An aromatic phenylalanine, with a second phenylalanine and a run of acidic residues nearby, is the landmark of this site on the target, a DUF596 domain-containing protein from Enterobacterales. The binder is a 113-residue nanobody. Every structure and outcome here is computed, and none is measured in an experiment.

Target sequence: MNIEHEFHELCDALKGRNLQVVWWATESFYHTFSERKECFFLILSRLLNEKKIYLAKHGILLNGTVDEQIARFRQVFPKSEDEMEDGFWFFDEGCPGGAVWLLEDGSLEWT

Starting nanobody: DVQLVESGGGLVQPGGSLRLSCAASESIVSIYAMAWYRQGPGEQRELVAVITRKGSLYYADSVKGRFTISRDNAKNMVYLLMSNLRPEDTAVYYCNRGPKSPWGQGTQVTVSS

Numbering is sequential along each chain, with no antibody scheme applied. In the starting model, the nanobody's CDR1 and CDR2 loops and adjoining framework cover target Phe88 and the landmark, Phe91, while CDR3 reaches target Trp24. Each candidate makes substitutions in the working design, the best nanobody so far.

## Candidate 1

Problem: In CDR2, Ser56 hydrogen-bonds to target Asp92 and the backbone of target Glu93. Is Ser56Ile predicted to strengthen or weaken binding?

Solution: It is predicted to weaken it greatly, and is dropped. No reliable pose emerges. Isoleucine has no hydroxyl, so it probably forfeits both bonds while crowding an acidic loop.

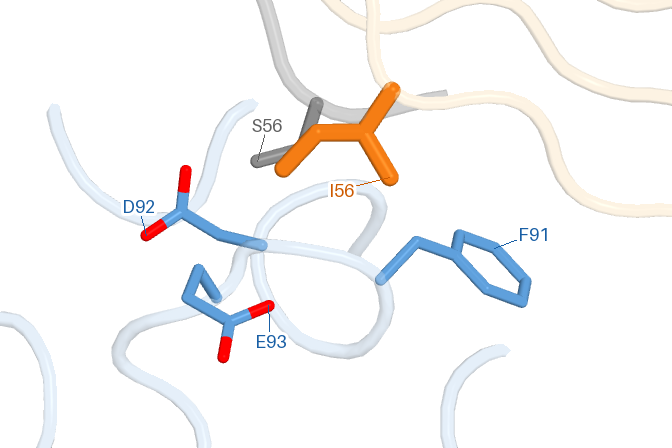
Ser56Ile, with the old side chain in gray, the new one in orange, and target Phe91, Asp92 and Glu93 in blue. Each close-up shows one of several predicted models, with close polar atoms joined by dashes; some don't hold up in repeat predictions, and the text doesn't count them.

## Candidate 2

Problem: Thr52 in CDR2 rests against target Phe91 and Asp92, hydrogen-bonding to the latter. Does Thr52Ser strengthen or weaken the modelled complex?

Solution: It weakens it sharply, so threonine stays. The binder's placement becomes uncertain. Serine keeps the hydroxyl, which suggests that threonine's methyl group matters for packing or for orienting that hydroxyl.

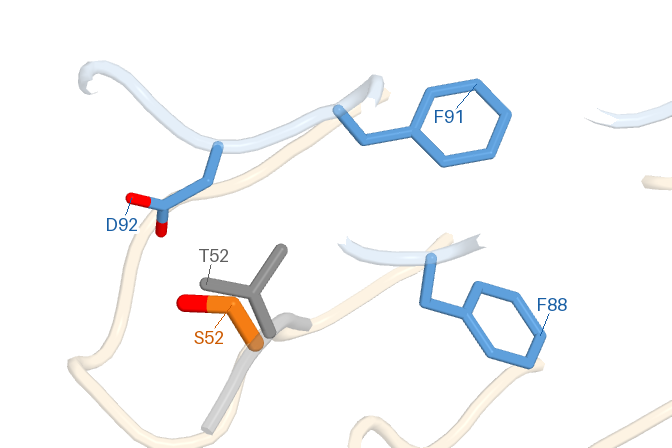
Thr52Ser laid onto the earlier pose, beside target Phe88, Phe91 and Asp92.

## Candidate 3

Problem: Val50 in CDR2 touches both target Phe88 and Phe91. Does Val50Trp outperform the working design at predicted binding?

Solution: No, it falls far short and is discarded. No dependable pose is found, but tryptophan is probably too large for the space valine fills against the two rings.

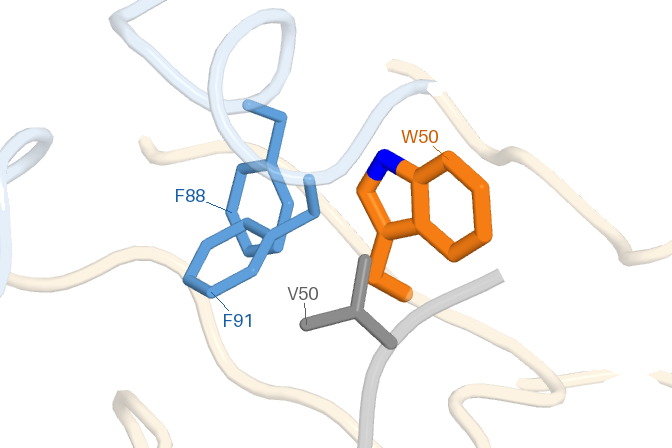
Val50Trp with target Phe88 and Phe91.

## Candidate 4

Problem: Arg53 in CDR2 forms salt bridges with target Asp82 and Glu85, while binder Ser56 bonds to target Asp92 and Glu93. How is predicted binding affected by Arg53Tyr/Ser56Gly?

Solution: Very negatively, and neither is kept. The new contacts are unresolved. Losing the positive charge or the serine hydroxyl could each be costly, and the pair cannot separate them.

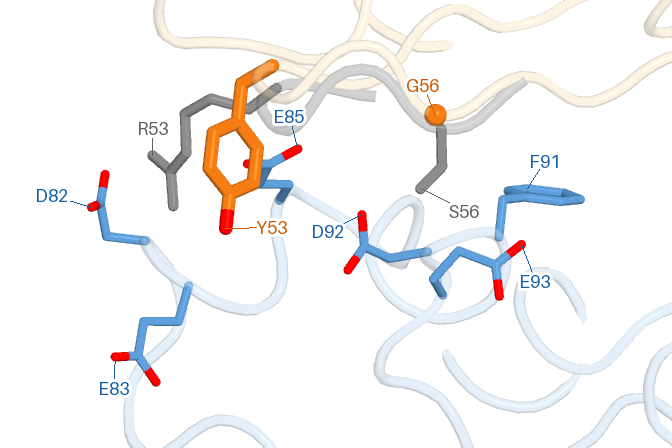
Arg53Tyr/Ser56Gly laid onto the earlier pose, near target Asp82, Glu85, Asp92 and Glu93.

## Candidate 5

Problem: Ala35 in CDR1 contacts target Phe88, and binder Thr52 meets target Phe91 and Asp92. Is Ala35Met/Thr52Tyr expected to strengthen or weaken binding?

Solution: It is expected to weaken it severely, and is set aside. The model cannot place this binder with confidence. Both side chains grow, so either may overfill the space around the phenylalanines.

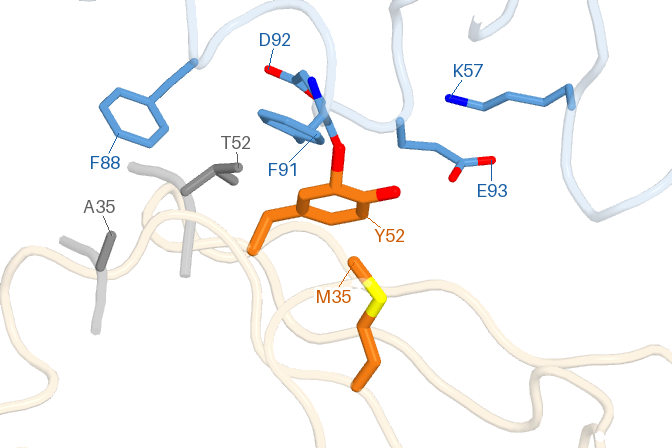
Ala35Met/Thr52Tyr with target Phe88, Phe91 and Asp92.

## Candidate 6

Problem: Gly98 in CDR3 only grazes target Asp86 and Phe88. Does Gly98Val strengthen or weaken the predicted complex?

Solution: It weakens it greatly, so glycine remains. No trustworthy pose results. Light contact need not mean spare room: a side chain here may clash, or prevent a backbone shape that glycine allows.

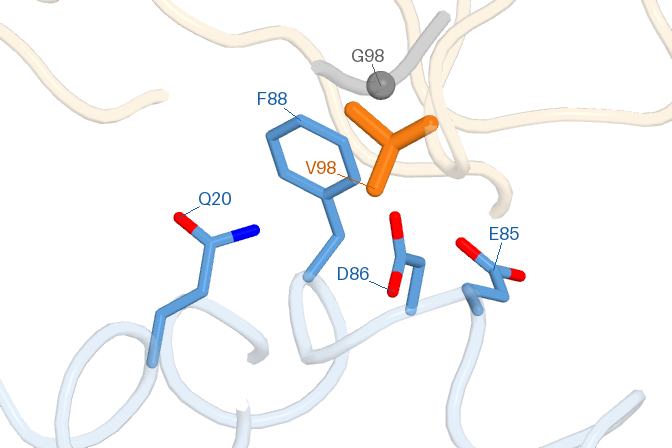
Gly98Val overlaid on the earlier pose, near target Asp86 and Phe88.

## Candidate 7

Problem: Binder Arg53 pairs with target Asp82 and Glu85, and Pro99 in CDR3 lies against target Trp24. Does Arg53Lys/Pro99Glu outperform the working design at predicted binding?

Solution: No, they perform alike, and the working design stands. Lys53 touches target Glu85 without the salt bridges, Glu99 still meets target Trp24, and binder Lys54 leaves target Asp92. Positive charge at 53 may suffice, or the substitutions may offset each other.

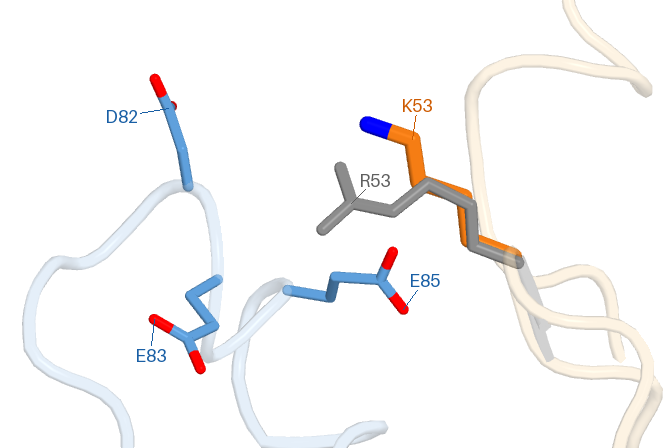
Arg53Lys with target Asp82, Glu83 and Glu85.

## Candidate 8

Problem: Besides its salt bridges, binder Arg53 packs against target Glu85. How is computed binding affected by Arg53Leu?

Solution: Negatively, so arginine stays. The pose is uncertain, but leucine offers only hydrocarbon, which probably leaves this acidic patch without a charged partner.

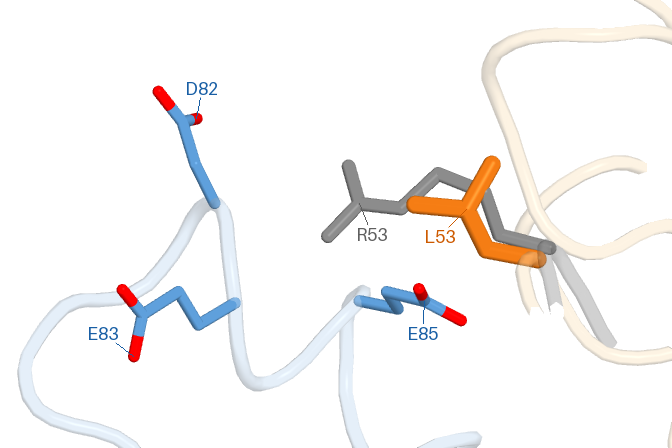
Arg53Leu with target Asp82, Glu83 and Glu85.

## Candidate 9

Problem: Lys54 in CDR2 leans on target Asp92, and binder Gly98 brushes target Asp86 and Phe88. Is Lys54Glu/Gly98Tyr predicted to strengthen or weaken binding?

Solution: It is predicted to weaken it sharply, and is rejected. No convincing arrangement appears. Glutamate may be repelled by the acidic loop, tyrosine may not fit, or both.

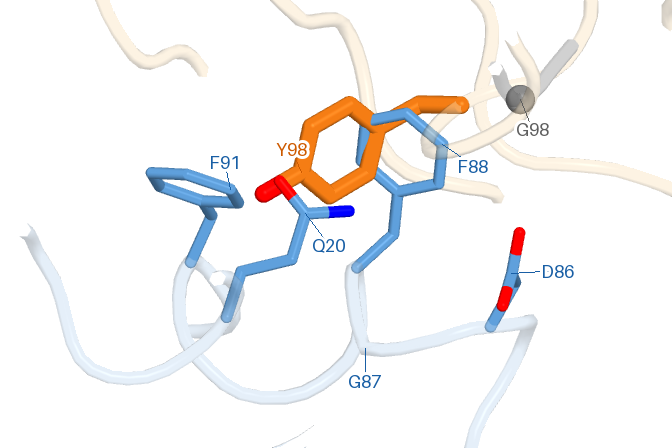
Gly98Tyr laid onto the earlier pose, near target Asp86, Phe88 and Phe91.

## Candidate 10

Problem: Binder Gly98, at the edge of target Asp86 and Phe88, receives a flexible, polar side chain. Does Gly98Gln strengthen or weaken the modelled complex?

Solution: It weakens it severely and is not retained. The pose is again unreliable. Since polar glutamine fares like nonpolar valine, the likely difficulty is having a side chain here at all.

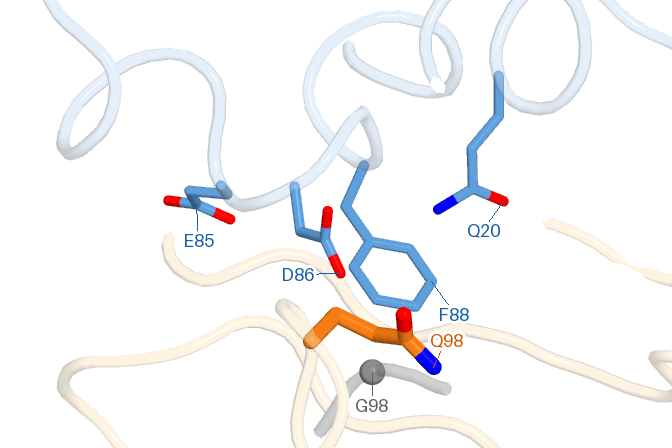
Gly98Gln overlaid on the earlier pose, near target Glu85, Asp86 and Phe88.

## Candidate 11

Problem: The ring of binder Pro99 sits against target Trp24. Does Pro99Gln outperform the working design at predicted binding?

Solution: Yes, it does, and it is carried forward. Gln99 keeps that contact, and a backbone hydrogen bond links it to target Asp86. Binder Arg53 gains a bond to the backbone of target Asp82, while binder Lys100 loses its salt bridge with target Asp86. A neutral, polar residue may suit this spot between a ring and an acid.

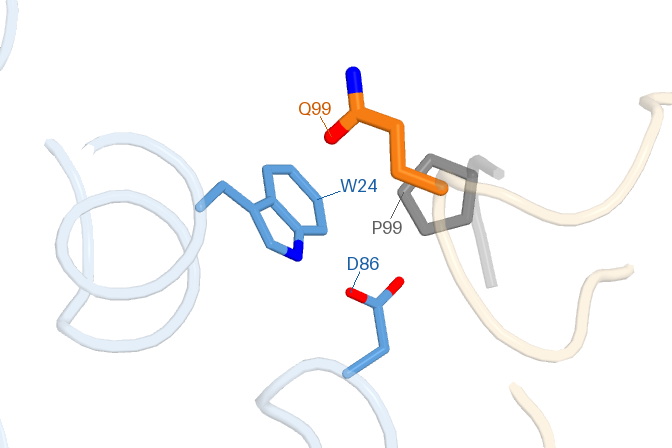
Pro99Gln with target Trp24 and Asp86.

## Candidate 12

Problem: Ile31 in CDR1 makes no consistent target contact, and framework Tyr58 touches target Phe91. How is predicted binding affected by Ile31Lys/Tyr58His?

Solution: Positively, and both join the working design. Lys31 also lacks a steady partner, and His58 still touches target Phe91, so the contacts do not explain the gain. Added positive charge might complement the acidic site, but neither substitution can be credited alone.

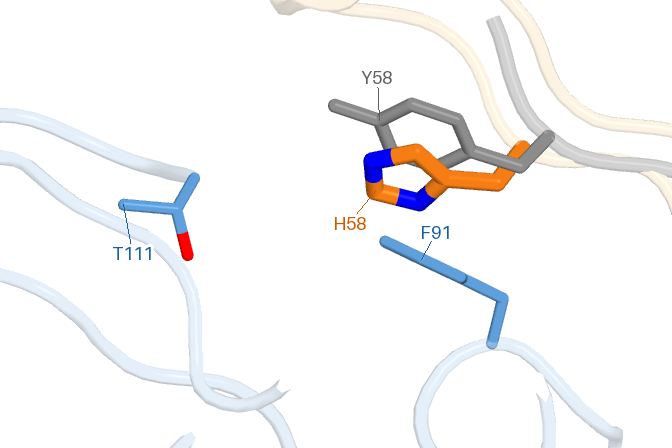
Tyr58His with target Phe91 and Thr111.

## Candidate 13

Problem: Binder Arg53 bridges target Asp82 and Glu85, and binder Ser56 hydrogen-bonds to target Asp92 and Glu93. Is Arg53Lys/Ser56Phe expected to strengthen or weaken binding?

Solution: It is expected to weaken it greatly, and is dropped. Lys53 scarcely reaches target Glu85, and Phe56 lies against serine's former partners without hydrogen bonds. Lysine is tolerated in candidate 7, so suspicion falls more on phenylalanine, though its effect is not isolated.

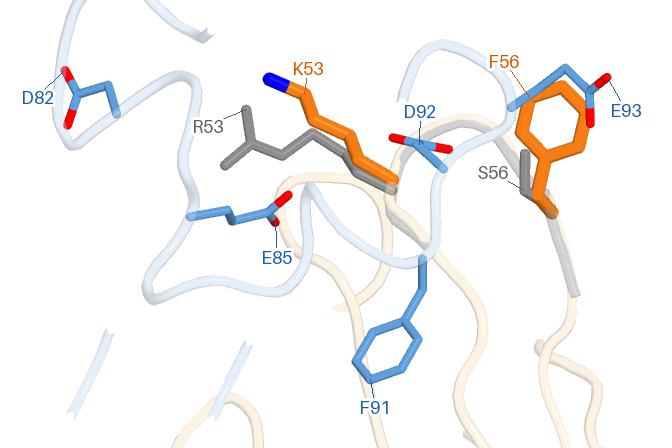
Arg53Lys/Ser56Phe with target Asp82, Glu85, Asp92 and Glu93.

## Candidate 14

Problem: Binder Thr52 contacts target Phe91 and Asp92, while its neighbour Arg53 engages target Asp82 and Glu85. Does Thr52Asn/Arg53Glu strengthen or weaken the predicted complex?

Solution: It weakens it sharply and is discarded. The binder shifts: Asn52 bonds to target Glu93 and the Phe91 backbone, while Glu53 meets target Glu93 and sits near the like charge of Asp92. Binder Ser56 loses its bond to that aspartate. Charge reversal plausibly contributes, and the new contacts apparently cannot replace the old.

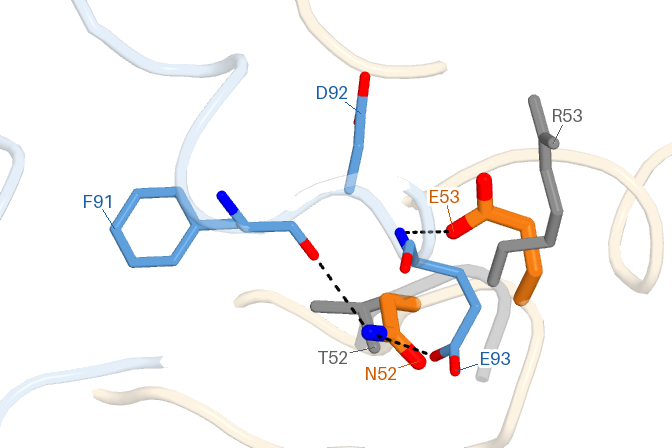
Thr52Asn/Arg53Glu with the old binder laid onto the new pose, beside target Phe91, Asp92 and Glu93.

## Candidate 15

Problem: Binder Arg53, the partner of target Asp82 and Glu85, becomes a short amide. Does Arg53Asn outperform the working design at predicted binding?

Solution: No, it underperforms by a wide margin, so arginine remains. No reliable pose is obtained. Polarity alone seems a poor replacement for arginine's charge and reach.

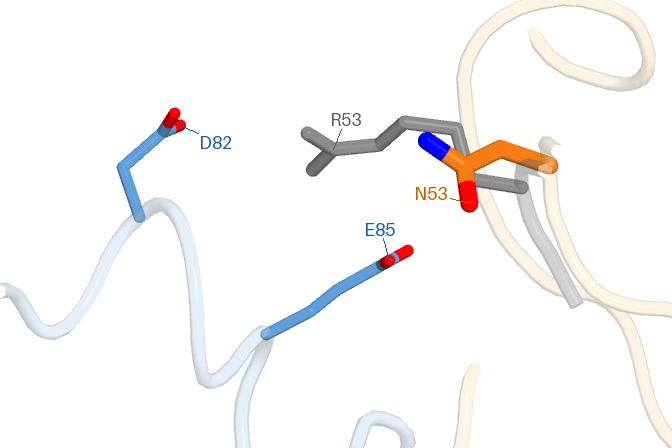
Arg53Asn laid onto the earlier pose, beside target Asp82 and Glu85.

## Candidate 16

Problem: Ala33 in CDR1 touches target Phe88 and has a backbone hydrogen bond with target Glu85. How is computed binding affected by Ala33Ser?

Solution: Positively, and serine enters the working design. It preserves both contacts and adds a hydrogen bond to target Glu85. Binder Arg53 now packs against that glutamate, though binder Ser56 loses its bond to target Asp92. The hydroxyl probably helps by reaching an acid with little extra bulk.

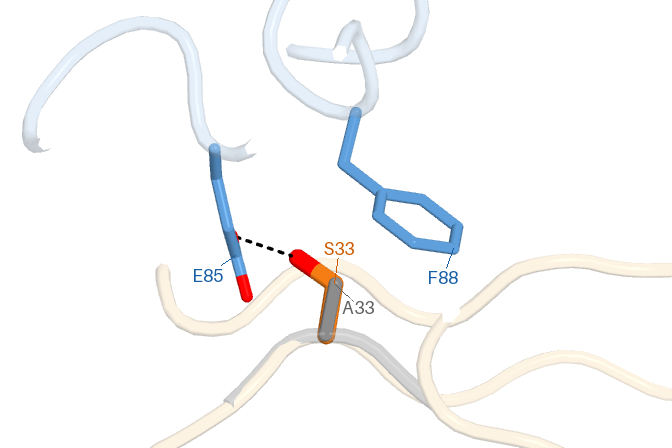
Ala33Ser with target Glu85 and Phe88.

## Candidate 17

Problem: Binder Ser56 now rests on target Asp92 and bonds to the backbone of target Glu93. Is Ser56Arg predicted to strengthen or weaken binding?

Solution: It is predicted to weaken it severely, so serine stays. The binder finds no convincing placement. Although arginine's charge complements the loop, small size seems to matter more here, consistent with the isoleucine and phenylalanine variants.

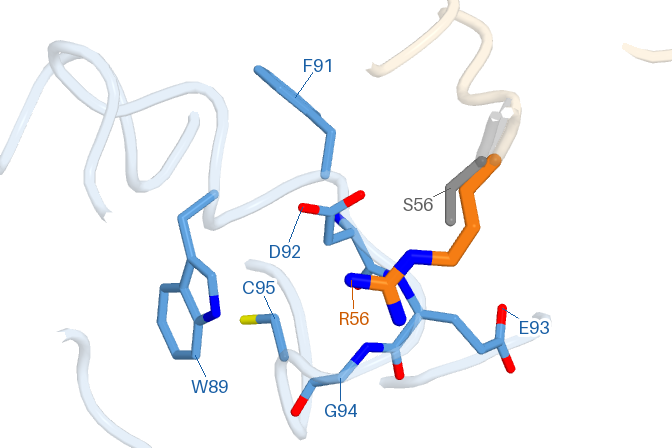
Ser56Arg overlaid on the earlier pose, near target Phe91, Asp92 and Glu93.

## Candidate 18

Problem: Binder Arg53 holds target Asp82 and Glu85, and binder Ser56 meets target Asp92 and Glu93. Does Arg53Trp/Ser56Asn strengthen or weaken the modelled complex?

Solution: It weakens it greatly and is rejected. Both new residues merely skim the target, and binder Thr52 loses hold of target Asp92. Gains elsewhere, including a salt bridge from binder Lys54 to that aspartate, apparently cannot make up for these losses.

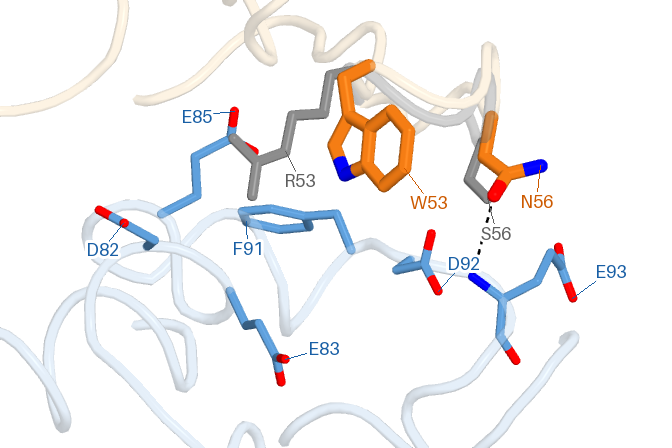
Arg53Trp/Ser56Asn with target Asp82, Glu85, Asp92 and Glu93.

## Candidate 19

Problem: Binder Gln99 lies against target Trp24 and now hydrogen-bonds to target Asp86. Does Gln99Leu outperform the working design at predicted binding?

Solution: No, it falls far below, and glutamine is kept. Leu99 still touches target Trp24 and has a backbone hydrogen bond with target Asp86. Those contacts alone thus seem insufficient, pointing to glutamine's polar amide as the useful feature.

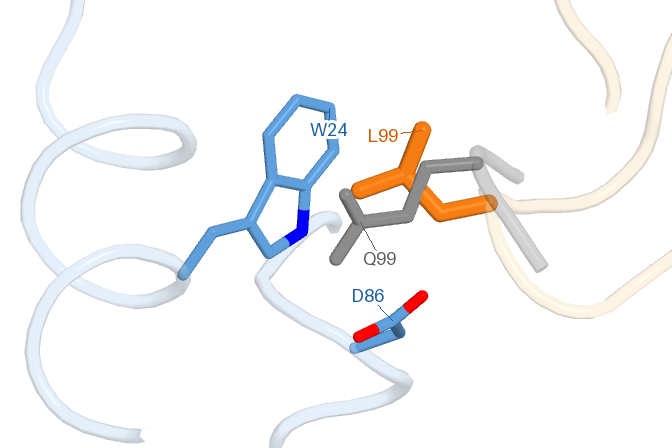
Gln99Leu with target Trp24 and Asp86.

## The resulting design

The best design is candidate 16, which carries Ile31Lys/Ala33Ser/Tyr58His/Pro99Gln. It is predicted to bind far better than the starting nanobody, and its interface is modelled with confidence.

Final sequence: DVQLVESGGGLVQPGGSLRLSCAASESIVSKYSMAWYRQGPGEQRELVAVITRKGSLHYADSVKGRFTISRDNAKNMVYLLMSNLRPEDTAVYYCNRGQKSPWGQGTQVTVSS

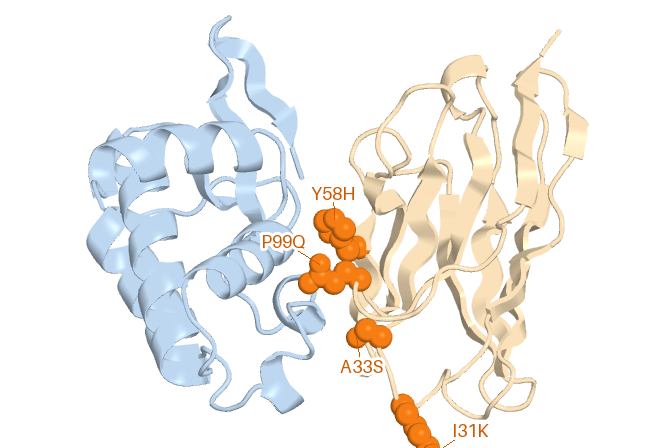
The whole final complex, with the target in pale blue, the binder in pale orange, and side chains that differ from the start as orange spheres.

## What this target wants

The predictions favor a closely fitted cover over target Phe88 and Phe91, formed by binder Ser33, Ala35, Leu47, Val50, Thr52 and His58. Position 50 appears to need a compact hydrophobic residue, and position 52 prefers threonine even to serine. His58 is favored together with Lys31, with their separate contributions unknown.

Around that core, the predictions favor polar partners for the target's acids. These are a long, positive side chain at binder position 53 for target Asp82 and Glu85, a small hydroxyl at 33 for Glu85, and serine at 56 against Asp92 and Glu93. In CDR3, glutamine at 99 suits target Trp24 and Asp86, while Lys100, never varied, pairs with target Glu27.

On this computed evidence, the binder changes to avoid are added bulk at 50 or 56, loss of positive charge at 53, replacement of Gly98, and leucine in place of the amide at 99.